An arginine on a target helix stands out at this site, because the starting nanobody meets it with both a glutamate and a phenylalanine. The target is a yeast chorismate mutase (UniProt Q9P4D8). All structures and shifts in binding described here come from computation, with nothing measured at the bench.

Target sequence: MDFMKPETVLDLGNIRDALVRMEDTIIFNFIERSQFYASPSVYKVNQFPIPNFDGSFLDWLLSQHERIHSQVRRYDAPDEVPFFPNVLEKTFLPKINYPSVLASYADEINVNKEILKIYTSEIVPGIAAGSGEQEDNLGSCAMADIECLQSLSRRIHFGRFVAEAKFISEGDKIVDLIKKRDVEGIEALITNAEVEKRILDRLLEKGRAYGTDPTLKFTQHIQSKVKPEVIVKIYKDFVIPLTKKVEVDYLLRRLEDEEDDDATQKSGGYVDRFLSSGLY

Starting nanobody: QVQLVETGGGLVQPGGSLRLSCTASGFTFSDYDMNWVRQAPGKGLEWLSSIKSEGSTITYADSVKGRFTISRDNAKNTLYLQMNSLQPDDTAVYFCARIEYQSGWIEFFYWGQGTQVTVSS

Computed backbone of the complex, before any changes:
């Protein structure tokens, strides 16, 4: 997938391959984070005397990462969504003008505050090695947290690309629901229990594969660093619902970009405009 | 159990026409939206066209709009793609598929083995 080539971005195989790789990255990052205890001091507001900052150690570290990465164009990419938009700075690299693939408001669709809350309150306790502190490893723990948060954010906000692909293929049915402001109808349209089951079944298989050490083939027990069922529960309870929220929020506004009516200036006017309203 | 069988591919000269057919069995064809996709050598899957289960809404990719026409006959469990003004870059394996874009995922539930279309002088 090359964001400089729009035809590669909405290619169905490329979108699916990206989603598969994001799953693998999330599983790997959860396994790496599971090496640390819960370490609640990492997430406690003002636990450490950080100059000119009011927040947790994780908040500070992630905000500094985002500030620096913005200077090298990370958040100019269509698939990157910041946790701390207010800390972003101007790049000192030459500008990249990515072709528009998503709707103009796509950057306003941001659930990272909710992701951060769920991550610290629900995900960390579910995957951590234990409930205590590892005072010698606070920095390494927080770095593992950043990898988890950034991979979760990318996967969840990739729902915007799935929603755009659905809008292009579904046409008039989605348009009618948007005009009616039918939030429940849109949610039903983007929800499929069979798809969700396949996501969860694949995660269970991947979690089993990653939790097994193939070099211990002569032992009767295999020590798993994170239980596959925990990964499945995190997806079922948080990742899938948040991704659907992103899809609904994206679709509800999608006609803001389609309100241009210059098609009435052509000889094929109304018929061509009607047929092309879902043709991308 | 489920089968989608594409037919009608072949060798054709530039500017020529072909009509692809896809016969479905093992599921209730009339319940589902259907798609044509293609895969050119060394390339990814390109979505071409979708048609709603009842035939009411039809969408096309820009690359084929005006040249290709999708249709379905639910009584025969058959999907069609009429391809006109074929060019060498239309050379690919063509698949009919049931594809869902839901729950933050793109899932290929059913697809056939494909039919080869070669556009060459």

Numbering runs sequentially along each chain rather than following an antibody scheme. The arginine is the target's Arg198, and its binder partners are Glu107 and Phe109 in CDR3. This loop makes most of the starting contacts, with its Trp105 and Ile106 resting on largely hydrophobic helix surfaces.

## Design 1: Q102S

The CDR3 mutation Q102S is predicted to improve binding and becomes the running best. Glutamine lies against target residues Ile190, Thr191 and Asn192, hydrogen bonding to Asn192 and the Leu189 backbone. Serine keeps only the packing on Asn192, but binder Tyr101 gains contact with target Ala165, and binder Glu107 forms a salt bridge with target Arg16. A smaller side chain may let the rest of the loop settle more comfortably.

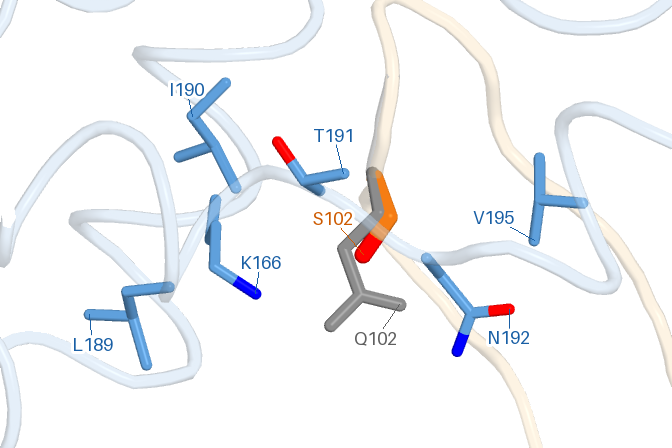
Q102S, with the old side chain in gray, the new in orange, and target residues including Ile190, Thr191 and Asn192 in blue. Only one of the repeated predictions is pictured each time, with dashes for its possible hydrogen bonds; a bond that most other predictions lack is treated as absent in the text.

## Design 2: I58H

I58H, in CDR2, ranks about level with the running best and is not kept. Neither side chain touches the target consistently, which probably explains the indifference. Contacts appear elsewhere, including a salt bridge from binder Glu100 to target Lys166, without a net predicted benefit.

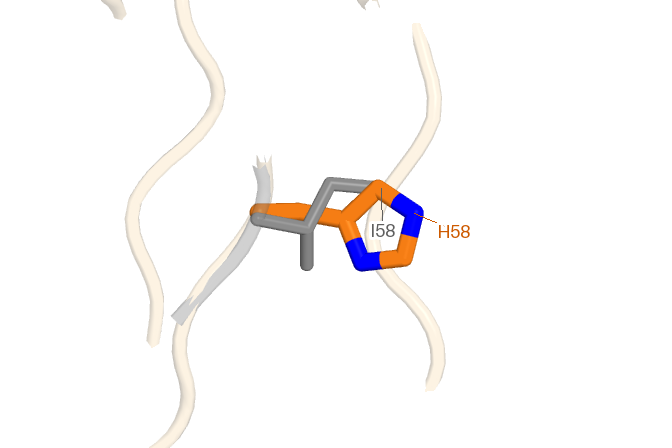
I58H, with the old binder overlaid on the new pose and no target residue near enough to draw.

## Design 3: K52H

With K52H, also in CDR2, the design comes out slightly behind in the prediction and is set aside. Lysine hydrogen bonds to the backbone of target Ser169, whereas histidine only grazes Tyr280 at the target's C-terminus. Binder Thr57 picks up contacts along that terminal stretch, apparently too little to compensate.

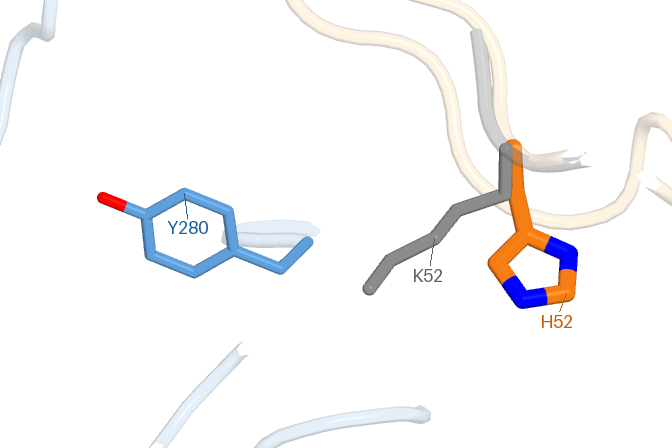
K52H beside target Tyr280, with the old binder overlaid on the new pose.

## Design 4: K52F

K52F is expected to hurt, so lysine stays. Phenylalanine has no side-chain donor for the bond to target Ser169 and lies against target Val271 instead. CDR3 also loses contacts: Ile106 and Glu107 give up their polar links to target Arg16, and Glu107 stops packing against target Arg198. The cost may therefore be spread well beyond the mutated position.

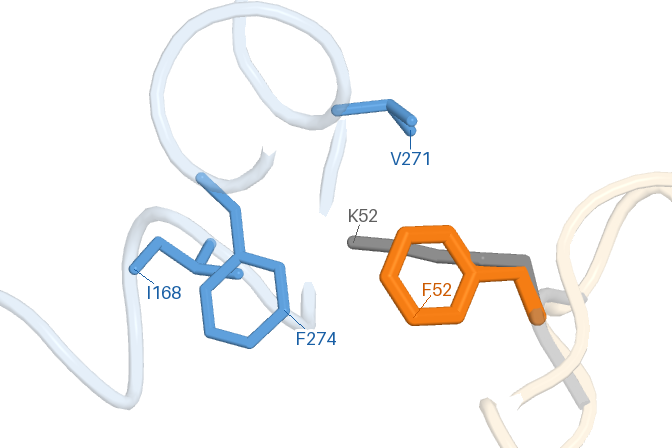
K52F with target Ile168, Val271 and Phe274, the old binder superposed on the new pose.

## Design 5: K52Y

K52Y ranks slightly better and joins Q102S in the running best. Tyrosine trades the bond to target Ser169 for packing against target Lys173, which also forms a salt bridge with binder Asp33. The framework gains contacts with target Asp11 and Ser169, while binder Ile99 leaves target Leu12. Given the histidine and phenylalanine results, a ring alone seems insufficient. Tyrosine's hydroxyl may suit this polar edge, although it makes no hydrogen bond to the target here.

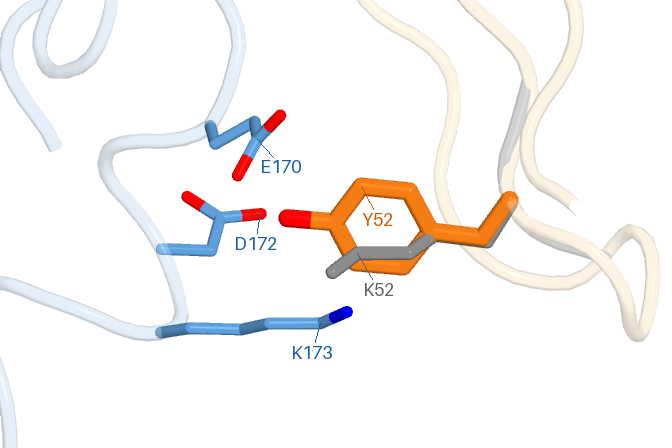
K52Y with target Glu170, Asp172 and Lys173, the old binder superposed on the new pose.

## Design 6: G104E

G104E is predicted to impair binding severely and is dropped. The backbone of this CDR3 glycine hydrogen bonds to target Arg155 and Glu247. With glutamate, the nanobody cannot be placed reliably. Such a close backbone approach probably leaves little room for a side chain, especially an acidic one near Glu247.

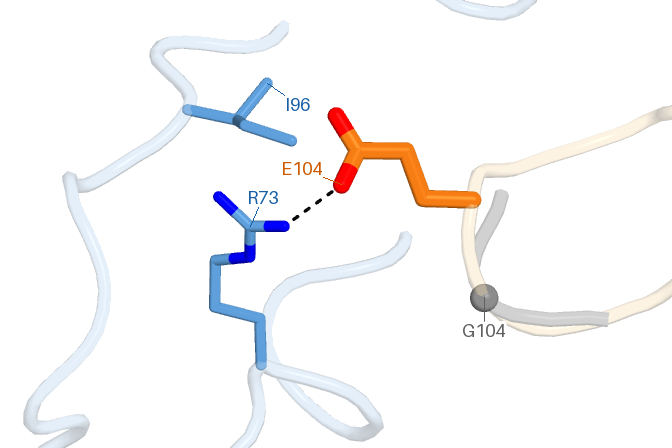
G104E with target Arg73 and Ile96, the old binder overlaid on the new pose.

## Design 7: F109S

The prediction puts F109S far behind, leaving the running best unchanged. In CDR3, phenylalanine covers target Glu194, Val195 and Arg198, while serine scarcely reaches Arg198. The nanobody shifts, gaining CDR1 contacts with target Lys173 but losing the salt bridge between that lysine and binder Asp33, along with framework contacts. Serine seems to surrender the ring's packing without offering anything useful in exchange.

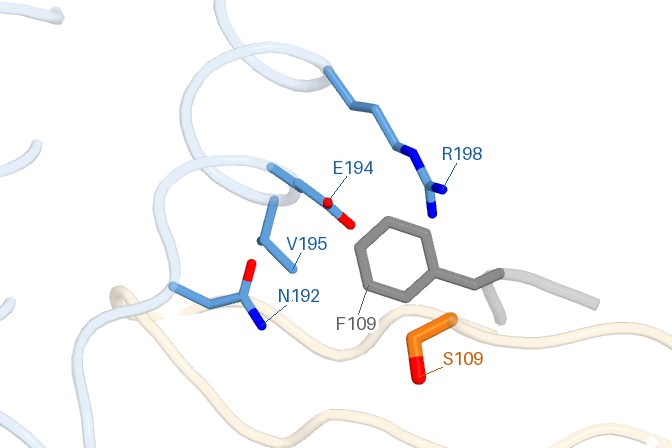
F109S beside target Asn192, Glu194, Val195 and Arg198.

## Design 8: S103D

S103D ranks far worse and is discarded. This CDR3 serine pairs backbone to backbone with target Ile190 and hydrogen bonds to target Glu196 and the Asn192 backbone. The aspartate variant has no trustworthy modelled arrangement. A likely reason is that it replaces a hydroxyl donor with a negative charge right beside Glu196.

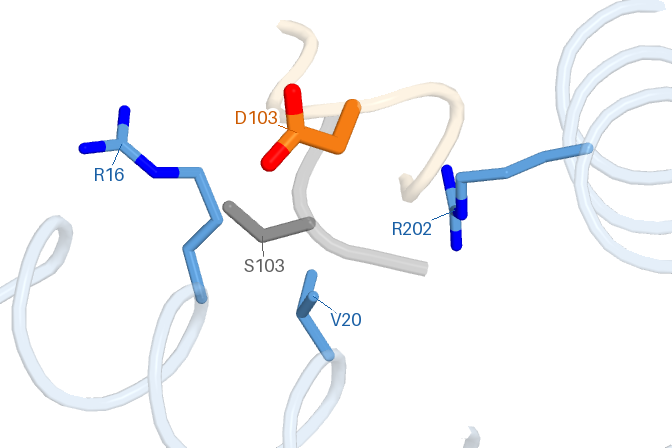
S103D with target Arg16, Val20 and Arg202, the old binder overlaid on the new pose.

## Design 9: E107M

E107M, in CDR3, is expected to hurt badly and is not carried forward. Glutamate both lies along target Arg198 and forms a salt bridge with it. With methionine, the nanobody's position becomes uncertain. Methionine offers comparable reach without the charge, which suggests that charge pairing is what matters here.

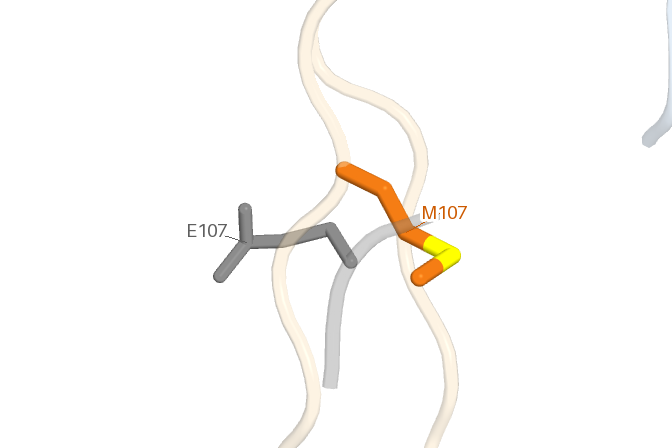
E107M, with the old binder superposed on the new pose and no target residue within drawing range.

## Design 10: S102I

Back at CDR3 position 102, S102I comes out behind in the prediction, so serine remains. In the running best, serine touches target Ile190, Thr191 and Asn192. Isoleucine keeps these and adds Val195, but binder Glu100 loses its packing on Asn192 and the framework contacts rearrange. As with glutamine, the larger side chain touches more yet ranks below serine, perhaps because it crowds the loop.

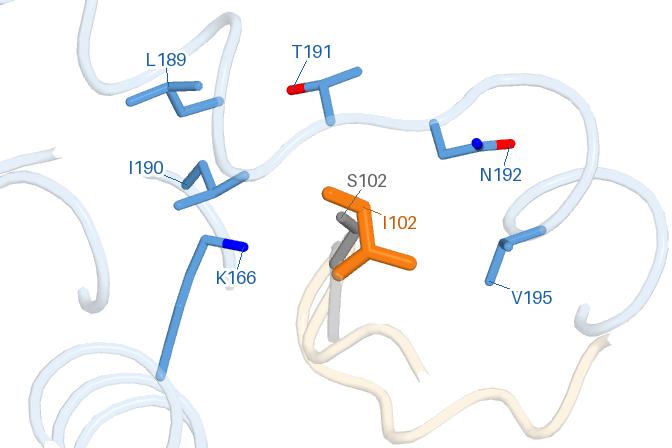
S102I among target residues including Ile190, Thr191, Asn192 and Val195.

## Design 11: F109D

F109D is predicted to improve binding greatly and enters the running best alongside Q102S and K52Y. The ring's packing on target Glu194, Val195 and Arg198 gives way to a backbone hydrogen bond with Arg198. The nanobody shifts, and binder Asp31 takes over the salt bridge to target Lys173, while binder Asp33 moves to target Leu12 and Ser169.

Serine also removes the ring and shifts the pose, yet ranks far worse, so smaller size cannot be the whole explanation. A negative charge near Arg198 may favor this particular fit, although Asp109 makes no modelled salt bridge.

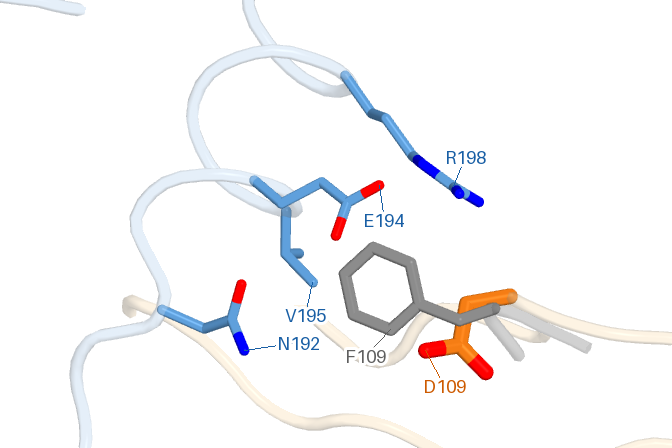
F109D beside target Asn192, Glu194, Val195 and Arg198.

## Design 12: D33T

The CDR1 mutation D33T ranks far worse, and aspartate is retained. Aspartate rests on target Leu12 and hydrogen bonds to target Ser169, whereas threonine makes only a backbone hydrogen bond with target Glu170. The nanobody moves, breaking the salt bridge from its Asp31 to target Lys173 and separating its Trp47 from target Gly13 and Asp17. Binder Asp33 plausibly helps hold the overall orientation.

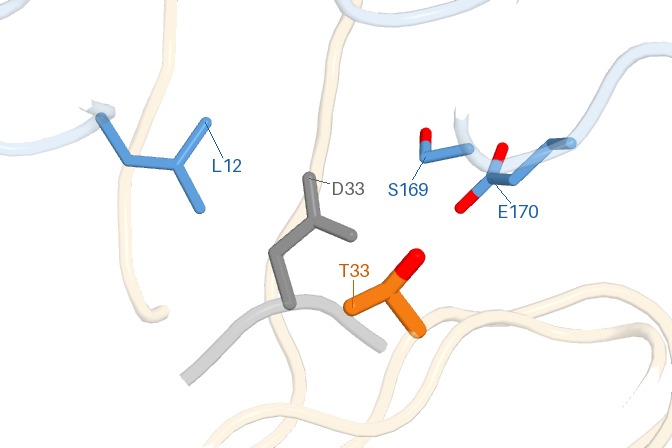
D33T with target Leu12, Ser169 and Glu170.

## Design 13: Y110K

Y110K leaves predicted binding essentially unchanged, and the running best stands. At the end of CDR3, tyrosine only brushes target Glu194. Lysine brings a positive charge near target Arg198, and binder Thr57 loses contact with target Ile168. The contacts do not explain why this costs so little, though a flexible lysine may be able to turn toward solvent.

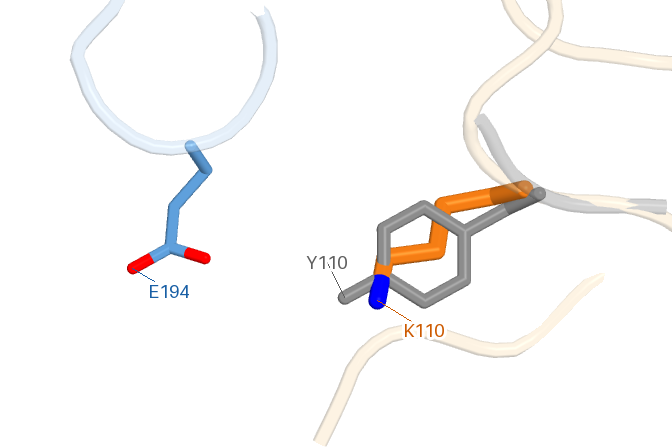
Y110K beside target Glu194.

## Design 14: Y101E

Y101E falls far behind in the prediction and is not adopted. This CDR3 tyrosine lies across target Ala165, Lys166 and Ser169, while glutamate yields no dependable placement of the nanobody. Even with Lys166 nearby, a carboxylate apparently cannot replace a broad ring against this helix.

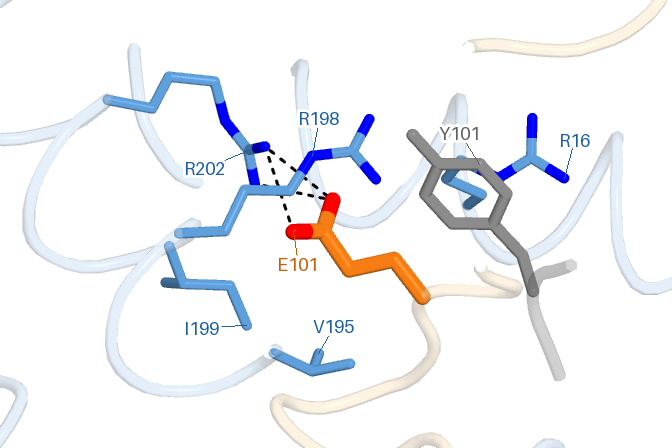
Y101E with target residues including Arg16, Arg198 and Arg202, the old binder overlaid on the new pose.

## The overall best and what the target wants

The overall best is design 11, which carries K52Y, Q102S and F109D. It ranks far better than the start, and its interface is predicted with confidence.

Final sequence: QVQLVETGGGLVQPGGSLRLSCTASGFTFSDYDMNWVRQAPGKGLEWLSSIYSEGSTITYADSVKGRFTISRDNAKNTLYLQMNSLQPDDTAVYFCARIEYSSGWIEFDYWGQGTQVTVSS

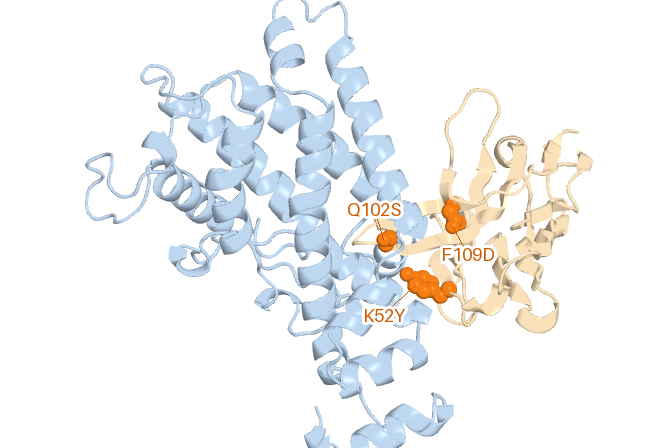
The final complex, with the target in pale blue, the binder in pale orange, and the side chains changed by K52Y, Q102S and F109D as orange spheres.

The predictions favor an interface carried by a closely fitted CDR3. That means tyrosine at 101 against a target helix, a small serine at 102, a serine at 103 bonding to target Glu196, and glycine at 104. Binder Trp105 and Ile106 supply hydrophobic contact, though no mutation tests them. Acidic side chains are preferred at binder positions 107 and 109, facing the target's Arg16, Arg198 and Arg202.

Outside CDR3, the favored binder has Asp33 and Tyr52, both of which end up against target Leu12 and Ser169. Binder positions 58 and 110 appear tolerant, on the evidence of one mutation each. In the binder, the predictions argue against acids at 101, 103 or 104, bulk at 102, losing the charge at 107, serine at 109, threonine at 33, and phenylalanine or, more mildly, histidine at 52.